How does a small helical protein cover a surface that is oily in some places and polar in others? This site, on an Rrf2 family transcriptional regulator from Bacillaceae, mixes methionines and tyrosines with arginines, amides and a glycine-rich loop. A binder has to shield the nonpolar groups from water without leaving polar ones stranded.

The target sequence is: MKLTLYTDYSIQVLMYLGTLPSGRLATMREIASTFDISYNHLMKIIQTLSKEGIIVTYRGRNGGLVLAEEPHEIRIGQLVRTLENLDLGECYKEAGGHCILAESCMLKQILDKALSSFLSVLDEHTLQDLIQNKTSLRELFNIPID

The starting binder, a 92-residue minibinder, is: GLDDLISELRRLFRRIRREYLKQNPDADPEITLNLLDWIFDDMIEDLENGDADQLDDLDDFFEDMDEADREAYRRFRSRFLRARRQRQRRNQ

Predicted complex (target, then binder):
């Protein structure tokens, strides 16, 4: 199993937002330049995260991006469920064919259990766990320390 | 001058806004337009300061536009680069 680059970038964006000093908004320029993400990719990430209520966008010259929830409320497993299509079997993909063993398929049952175990581990962690050392992250991200 | 270039770029941005929404029908229009406006404001500011780095991102936005819009962008791009070279000479 491999998480997509889209998921990887999305988590990086959320880590950036979670490391900002209180009351600070991030601009798209800050994020795009920090992670070398094209504006087209960043627009798609922001559209998804905003639609899901994970971030808030504020309009205007002084607008920007901020987390809509506290980092400890943002479960990593929920992010992965939101950002990934987690169909592991060929028989159950949107473009795939029909499996003759459908509901009784042992392979599907094994793969579903493996996926549940994977997500269970991720569900034990939050965005806060990823940003515990804010001083080091702010230096890495070139965020001004007030 | 520079005012004419900025006016033409703003006209091109309005066409990008319209086409982007047509190509991305599942996107939330209010959020999308806000994001595009932020990008365009940033690009105008950088271009006014002679920073040409944003041209790669503009190239990407115009790739899927019709030929008339692509031609208009190529004319803008050429005029901008000429104007940028002239400003750099004066600021030596």
């Amino acid at each position: 199993m491999k998480l997509t680059l889209y998921t990887d970038y999305s988590i990086q964006v959320l880590m950036y937002l979670g490391t900002l000093p209180s009351g600070r908004l991030a601009t798209m320029r800050e994020i795009a330049s920090t992670f070398d993400i094209s504006y087209n990719h960043l627009m798609k990430i922001i559209q998804t995260l905003s639609k899901e209520g994970i971030i808030v966008t504020y309009r205007g010259r002084n607008g920007g991006l901020v987390l809509a929830e506290e980092p400890h409320e943002i479960r990593i497993g929920q992010l992965v469920r939101t950002l990934e299509n987690l169909d592991l079997g060929e028989c159950y993909k949107e473009a795939g064919g029909h499996c003759i063993l459908a509901e009784s398929c042992m392979l599907k049952q094994i793969l579903d259990k493996a996926l549940s175990s994977f997500l269970s581990v991720l569900d034990e962690h939050t965005l806060q766990d990823l940003i515990q050392n804010k001083t080091s992250l702010r230096e890495l991200f070139n965020i001004p320390i007030d | 001058g520079l005012d004419d270039l900025i006016s033409e770029l703003r006209r091109l941005f309005r066409r990008i806004r319209r086409e982007y929404l047509k190509q991305n029908p599942d996107a939330d229009p209010e959020i999308t337009l806000n994001l595009l406006d932020w990008i365009f404001d940033d690009m105008i500011e950088d271009l006014e300061n002679g920073d040409a780095d944003q041209l790669d991102d503009l190239d990407d936005f115009f790739e899927d536009m019709d030929e008339a819009d692509r031609e208009a962008y190529r004319r803008f791009r050429s005029r901008f680069l000429r104007a940028r070279r002239q400003r750099q000479r004066r600021n030596q």

Nothing here has been tested at the bench; every structure and every effect on binding is a prediction. Each step makes one or more swaps in the binder and is compared with the baseline, the best design up to that point.

## Step 1: Histidine, phenylalanine and proline

What is the predicted effect of Tyr20→His/Met43→Phe/Glu45→Pro on binding? It is unfavourable. In the baseline, binder Tyr20 rests on target Met43, and binder Met43 on target Tyr39. The variant cannot be placed reliably on the target. Proline may disrupt the binder's second helix, but any of the three swaps could be responsible.

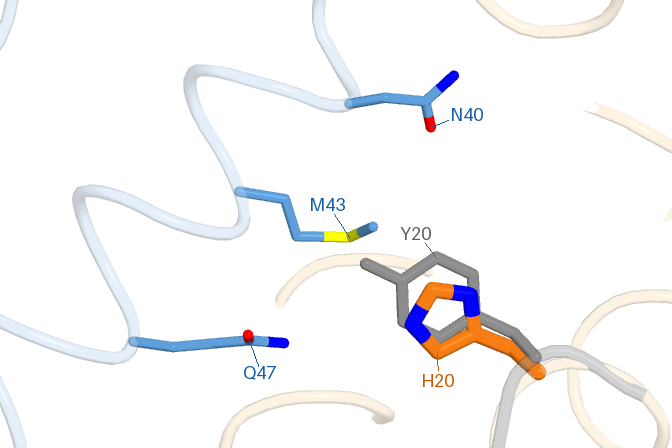
Tyr20→His near target Asn40, Met43 and Gln47, with the old side chain gray, the new one orange and target residues blue. Only one of the repeated predictions is pictured each time, with dashes for its possible hydrogen bonds; a bond that most other predictions lack is treated as absent in the text.

## Step 2: Positions 35 and 57

Is it true that Leu35→His/Asp57→Glu strengthens predicted binding? No, it becomes far weaker, with no dependable bound arrangement. Binder Leu35 ordinarily covers target Met28, Met43 and Ile46, while Asp57 lies against target Tyr39. A polar ring probably suits that oily trio poorly, though its effect is not separated from the glutamate's.

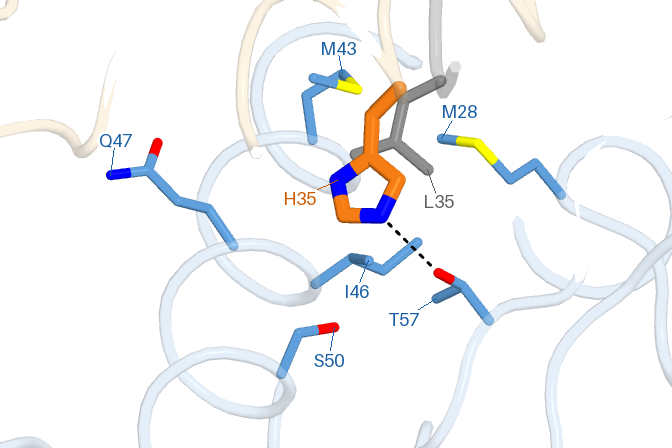
Leu35→His among target Met28, Met43 and Ile46.

## Step 3: Moving a branch

Is Ile31→Leu predicted to improve on the baseline? Yes, by a large margin. Isoleucine only grazes target Ser50, whereas leucine settles against target Gln47 and Thr57. Binder Trp38 also gains contact with target Arg59, and binder Phe61 with target Met43. The two side chains are isomers, so the likely reason is shape: leucine branches farther from the backbone. This design becomes the baseline.

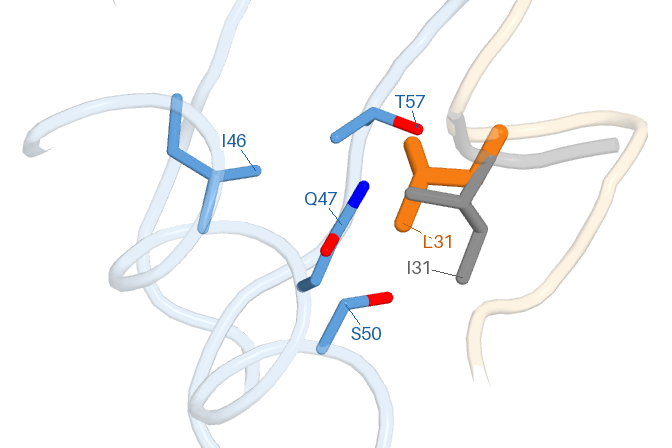
Ile31→Leu beside target Gln47, Ser50 and Thr57.

## Step 4: Positions 20 and 46

After Tyr20→Asn/Asp46→Glu, is the binder expected to attach better? No, less well. Asn20 gives up the tyrosine's contact with target Met43, and Glu46 merely brushes target Arg29, where aspartate forms a salt bridge. Binder Phe61 also leaves target Met43. A new hydrogen bond from binder Asp64 to target Asn40 apparently cannot compensate.

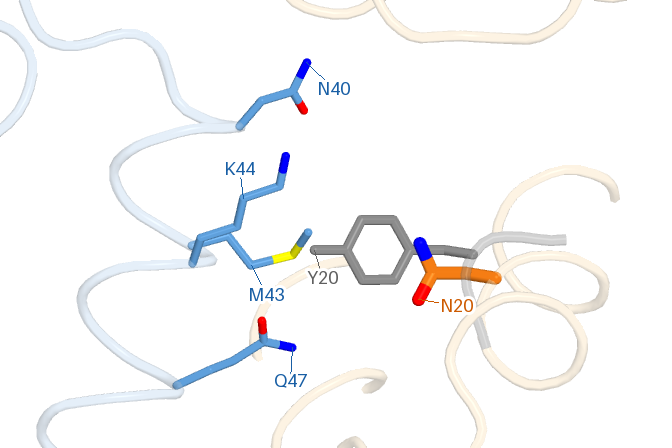
Tyr20→Asn near target Asn40, Met43 and Gln47.

## Step 5: A longer acid

Does Asp42→Glu gain or lose predicted affinity? It loses affinity. Glutamate keeps the packing and salt bridge with target Arg29, but the backbone hydrogen bond with that residue disappears. One turn away, binder Trp38 shifts toward target Thr27, losing target Tyr58, Arg59 and its hydrogen bond to the Gly60 backbone. The extra methylene seems to disturb the helix's seating, even with the charge preserved.

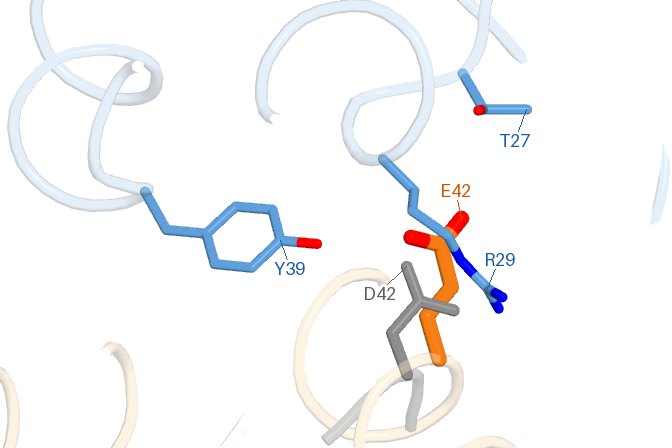
Asp42→Glu beside target Thr27, Arg29 and Tyr39.

## Step 6: Removing a hydroxyl

How does Tyr20→Phe compare with the baseline in predicted affinity? It falls far short. Either ring, on the binder's first helix, lies against target Met43, yet binder Trp38 again loses target Tyr58, Arg59 and the Gly60 hydrogen bond. The local contacts do not explain why the hydroxyl matters so much.

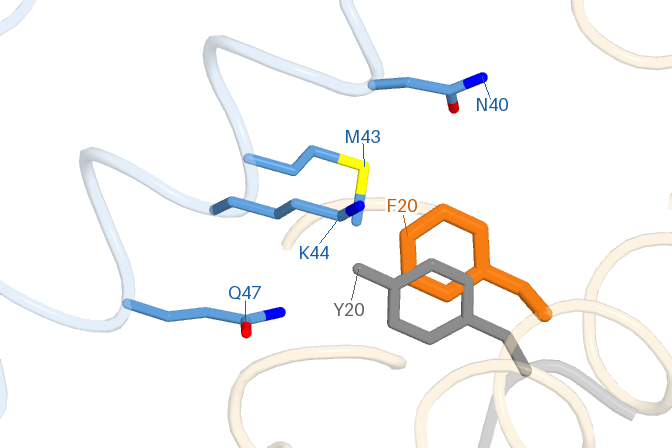
Tyr20→Phe near target Met43, Lys44 and Gln47.

## Step 7: A ring at position 31

What does Leu31→Phe do to modelled binding? It is strongly unfavourable. The ring keeps target Gln47 but trades Thr57 for Ser50. Farther along the helix, binder Trp38 loses target Tyr58, and binder Asp42 loses its packing and backbone hydrogen bond with target Arg29. Together with the isoleucine result, this suggests that greasiness alone is insufficient here and that leucine has the better shape.

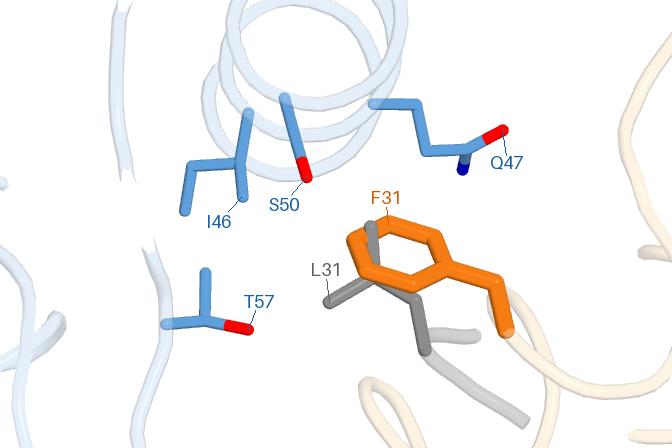
Leu31→Phe beside target Gln47, Ser50 and Thr57.

## Step 8: The start of the second helix

True or false: is Glu30→Trp/Asn34→Gln/Leu35→Asp predicted to strengthen binding? False; it weakens greatly, and no credible complex emerges. In the baseline, binder Glu30 forms a salt bridge with target Arg59, and Asn34 leans on the same arginine. Placing Asp35 against target Met28, Met43 and Ile46 would bury a charge, a plausible cost, although the other swaps may contribute.

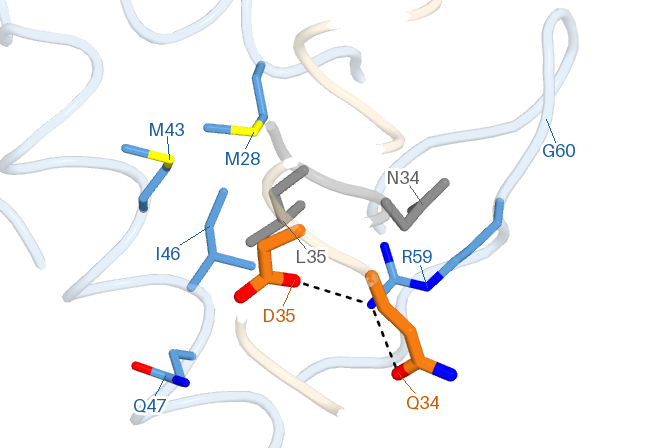
Leu35→Asp and Asn34→Gln near target Met28, Met43, Ile46 and Arg59.

## Step 9: An amide in the loop

Would Ala27→Asn be a predicted improvement? No, the two are roughly equal. From the loop before the binder's second helix, alanine hardly reaches target Gln47. Asparagine lies against it, and binder Leu31 picks up target Ile46, but the added contact brings no clear benefit. The baseline keeps alanine.

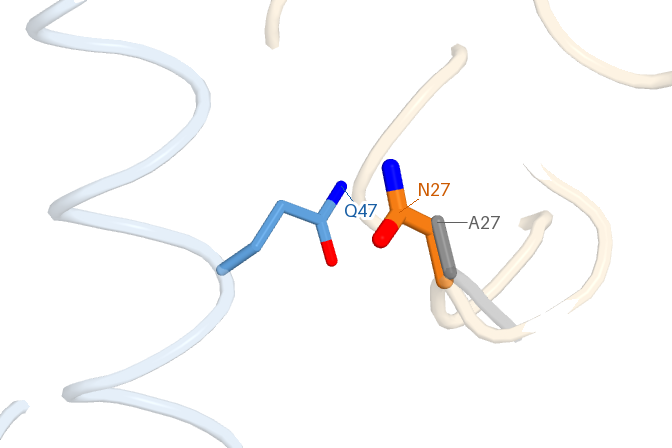
Ala27→Asn next to target Gln47.

## Step 10: Positions 35 and 60

With Leu35→Phe/Asp60→Ser, should the binder attach better in the prediction? No, far less well, and its placement becomes uncertain. Binder Asp60 only skims target Ser38, so suspicion falls on Leu35 and its seat among target Met28, Met43 and Ile46. Histidine, aspartate and phenylalanine have each appeared there in a much poorer design. That suggests a need for a compact aliphatic group, although none is tried alone.

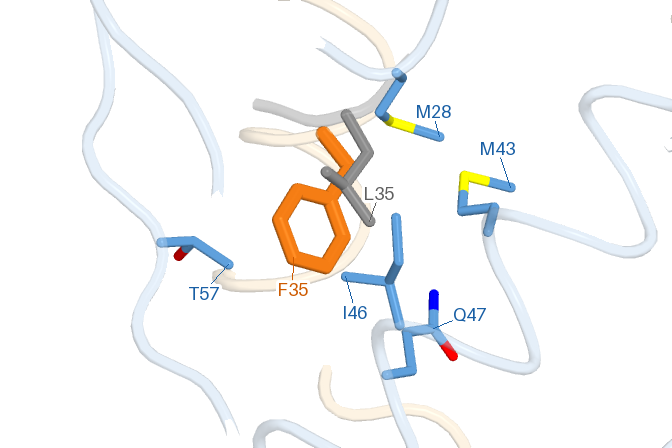
Leu35→Phe among target Met28, Met43 and Ile46.

## Step 11: Along the helix face

Is affinity predicted to rise or fall with Asn34→Trp/Ile39→Val/Met43→His? It falls sharply. Trp34 extends the asparagine's contact with target Arg59 to Thr57 and Tyr58, but binder Trp38 loses Tyr58, Arg59 and its Gly60 hydrogen bond. The shorter Val39 keeps target Met28 and Tyr39 while missing target Met43, and binder His43 scarcely meets Tyr39. The new surface may come at the expense of better-fitting contacts.

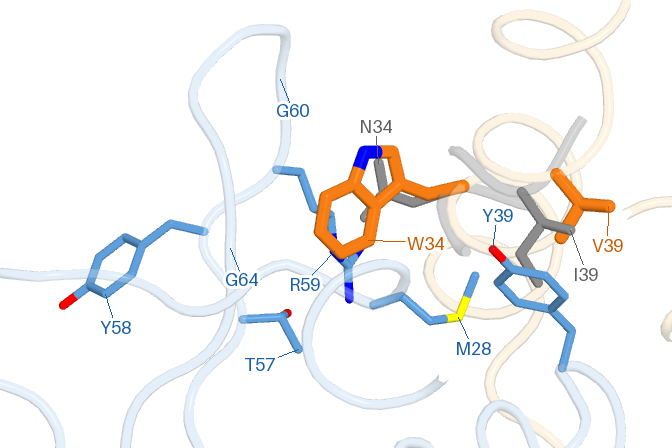
Asn34→Trp and Ile39→Val near target Met28, Tyr39, Thr57, Tyr58 and Arg59.

## Step 12: Positions 31, 38 and 46

Where does Leu31→Tyr/Trp38→Asp/Asp46→Glu stand in computed affinity? Far below the baseline, with no trustworthy binding geometry. Binder Trp38 normally spreads over target Met28, Tyr58, Arg59, Gly63 and Gly64 and hydrogen-bonds to the Gly60 backbone. Glycines leave room for a flat ring, which aspartate cannot supply. The other swaps are suspects too, since they alter residues that meet target Gln47, Thr57 and Arg29.

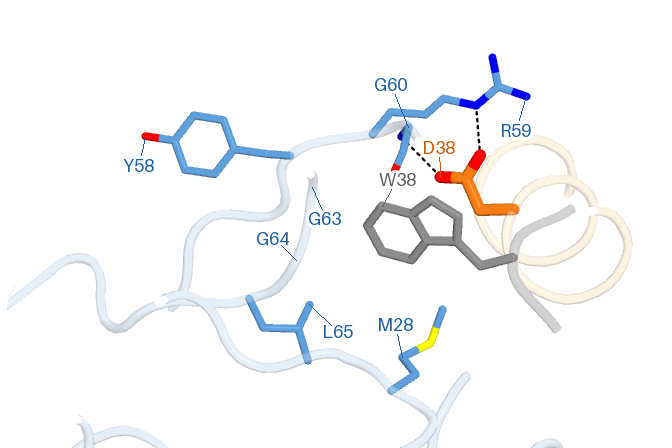
Trp38→Asp near target Met28, Gly60, Gly63 and Gly64.

## Step 13: Two aspartates on the third helix

How does Asp53→Arg/Asp57→Phe affect predicted binding? Favourably. Binder Asp57 touches only target Tyr39, while phenylalanine spans target Tyr39, Asn40 and Met43, plausibly a better cover for that largely nonpolar surface. Arg53 replaces a residue with no lasting contact and brings a like charge near target Arg29. Binder Asp41 gains a salt bridge to target Arg61, although Trp38 leaves target Tyr58 and Arg59. Both swaps enter the baseline, with their separate shares unresolved.

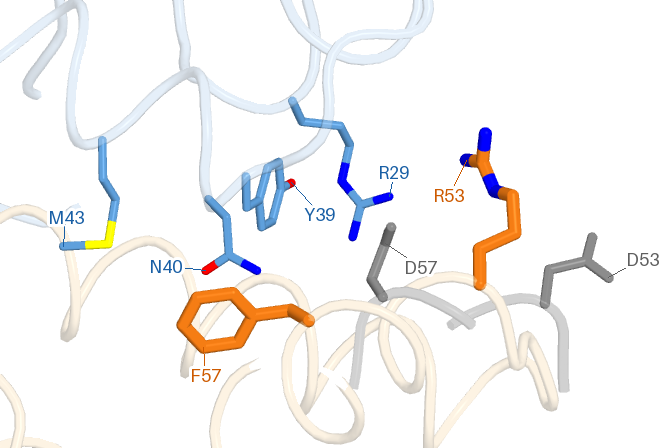
Asp57→Phe and Asp53→Arg near target Arg29, Tyr39, Asn40 and Met43.

## Step 14: Positions 36, 38 and 54

Is it true that Leu36→Glu/Trp38→His/Gln54→Tyr tightens modelled binding? No, binding is far weaker, and the binder finds no convincing position. In the baseline, Leu36 covers target Met43, Trp38 lies on target Met28 and the glycine-rich loop, and Gln54 meets target Tyr39. A charge beside methionine and a smaller ring against the loop could both be costly.

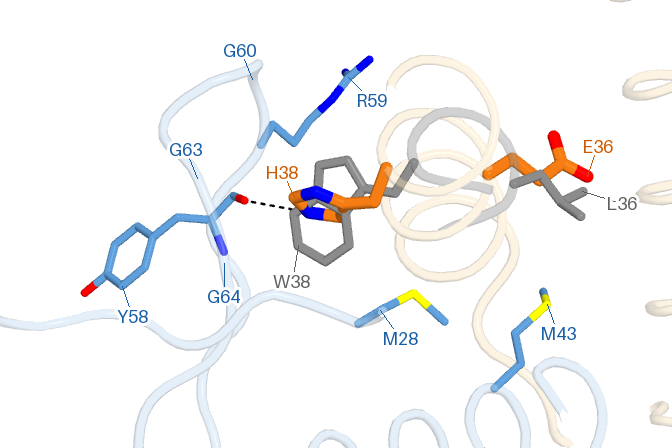
Trp38→His and Leu36→Glu near target Met28, Met43, Gly63 and Gly64.

## Step 15: A branched residue in the loop

Does Ala27→Val promise an improvement in the prediction? No, it comes out about level. Valine makes fuller contact with target Gln47, and binder Asn34 gains a hydrogen bond to the target's Gly60 backbone, while binder Leu31 loses target Ile46. With polar and nonpolar replacements both neutral, this position looks tolerant. Alanine stays.

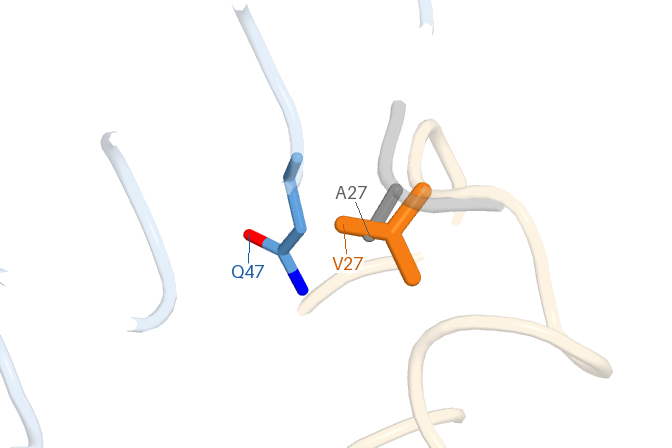
Ala27→Val next to target Gln47.

## Step 16: Leucine at position 57

After Phe57→Leu, is the binder predicted to attach better? No, less well. Leucine retains target Tyr39 but misses Asn40 and Met43. The salt bridge from binder Asp41 to target Arg61 also goes, as does binder Asp42's packing on Tyr39. Arg53 moves clear of target Arg29, without rescuing the design. This single swap suggests that the ring's breadth matters, beyond simply being uncharged.

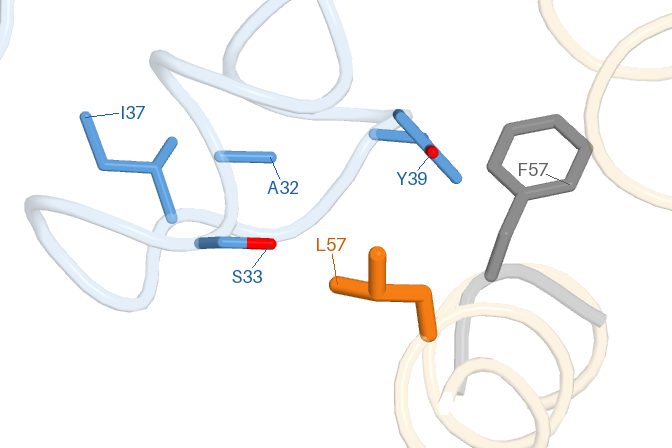
Phe57→Leu, with the old binder laid onto the new pose, near target Ala32, Ser33, Ile37 and Tyr39.

## Step 17: The third and fourth helices

Does Gln54→Ala/Asp60→Glu/Gln86→Arg gain or lose computed affinity? It gains affinity. Ala54 gives up most of the glutamine's contact with target Tyr39, Glu60 preserves a hydrogen bond to target Asn40, and position 86 has no persistent contact either way.

The explanation may lie with the neighbours. Binder Arg53 escapes target Arg29, rests on target Ala32 and pairs with target Asp36, while binder Asp51 forms a salt bridge with Arg29. Binder Glu30 loses its bridge to target Arg59. The smaller alanine may make room for this rearrangement, but no swap is isolated. All three join the baseline.

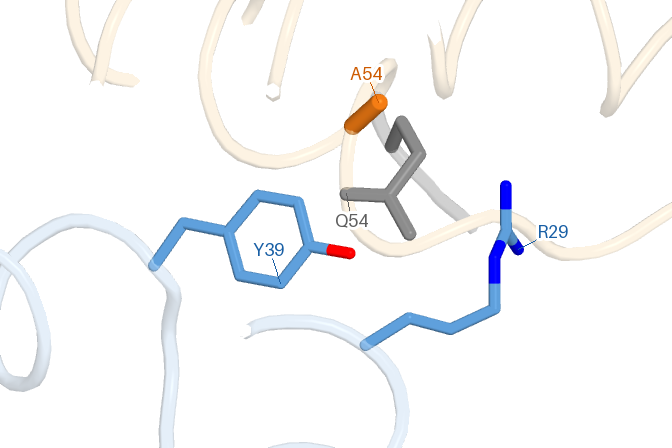
Gln54→Ala near target Arg29 and Tyr39.

## Step 18: Positions 11, 20 and 38

How does Arg11→Val/Tyr20→Phe/Trp38→Met measure up in predicted affinity? It falls short of the baseline. Position 11 stays out of steady contact, and Phe20 still meets target Met43. Met38 keeps target Met28 but loses the tryptophan's contacts with target Gly63, Gly64 and Leu65 and its hydrogen bond to Gly60. Methionine lacks both the flat face and the NH donor, though Tyr20→Phe, unfavourable alone in an earlier baseline, may share the blame.

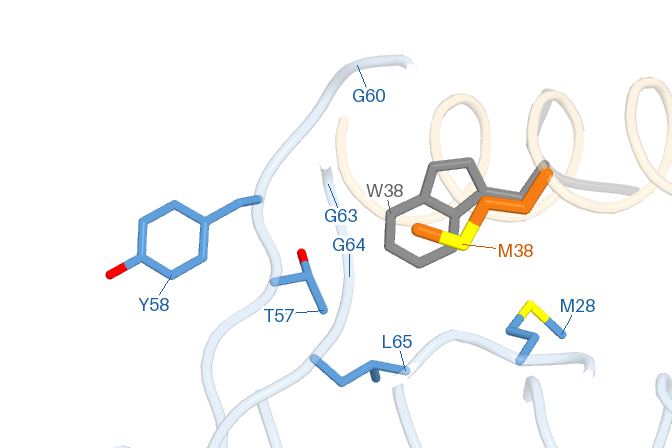
Trp38→Met near target Met28, Gly60, Gly63, Gly64 and Leu65.

## Step 19: From acid to amide

What is the predicted effect of Glu45→Gln? It is neutral, so glutamate stays. The salt bridge to target Arg29 becomes a hydrogen bond. Binder Asp42, Asp46 and Asp51 already pair with that arginine, so another negative charge probably adds little.

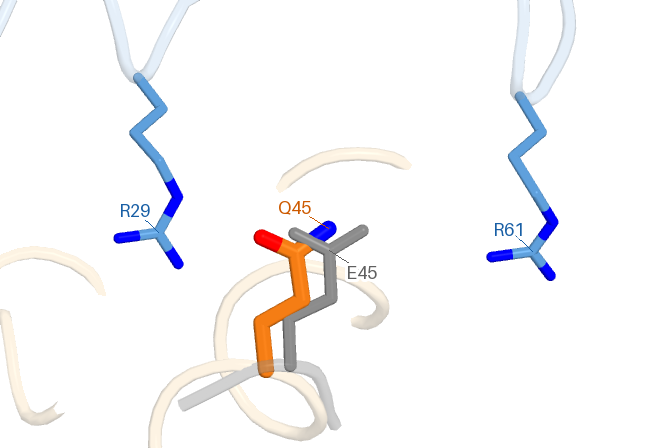
Glu45→Gln near target Arg29 and Arg61.

## What this target wants

The best design comes from step 17 and carries Ile31→Leu/Asp53→Arg/Gln54→Ala/Asp57→Phe/Asp60→Glu/Gln86→Arg. It is predicted to bind far better than the starting design, with a confidently modelled interface.

Its sequence is: GLDDLISELRRLFRRIRREYLKQNPDADPELTLNLLDWIFDDMIEDLENGDARALDFLDEFFEDMDEADREAYRRFRSRFLRARRRRQRRNQ

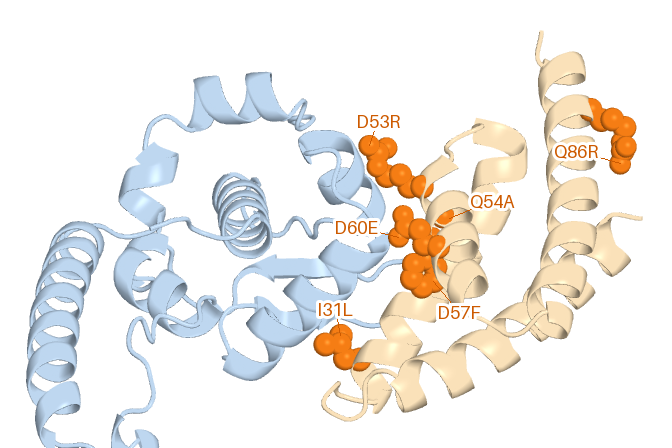
The final complex, with the target pale blue, the binder pale orange and side chains that differ from the start as orange spheres.

The predictions favor a closely fitted nonpolar face on the binder's second helix. Leu31 suits target Ile46, Gln47 and Thr57 better than isoleucine or phenylalanine does. Leu35, Leu36 and Ile39 cover the patch around target Met28 and Met43, while Trp38 offers a flat ring and a hydrogen-bond donor to the glycine-rich loop. Support for these four comes from contacts and combined swaps. From the flanking helices, single swaps favor Tyr20 over phenylalanine beside target Met43, and Phe57 over leucine across target Tyr39, Asn40 and Met43.

Around this core, the predictions favor acids facing target Arg29, especially the short Asp42, with Asp46 and Asp51 alongside. Binder Asp41 pairs with target Arg61, Arg53 with target Asp36, and Glu60 with target Asn40. Binder position 27 appears flexible, and position 45 does as well with an amide as with an acid.

The changes to avoid, by these predictions, are charges or mismatched rings in the aliphatic core, smaller replacements for Trp38 or Phe57, and lengthening Asp42. Even a conservative swap deserves caution, because at this site one methylene or hydroxyl can shift contacts well beyond its own position.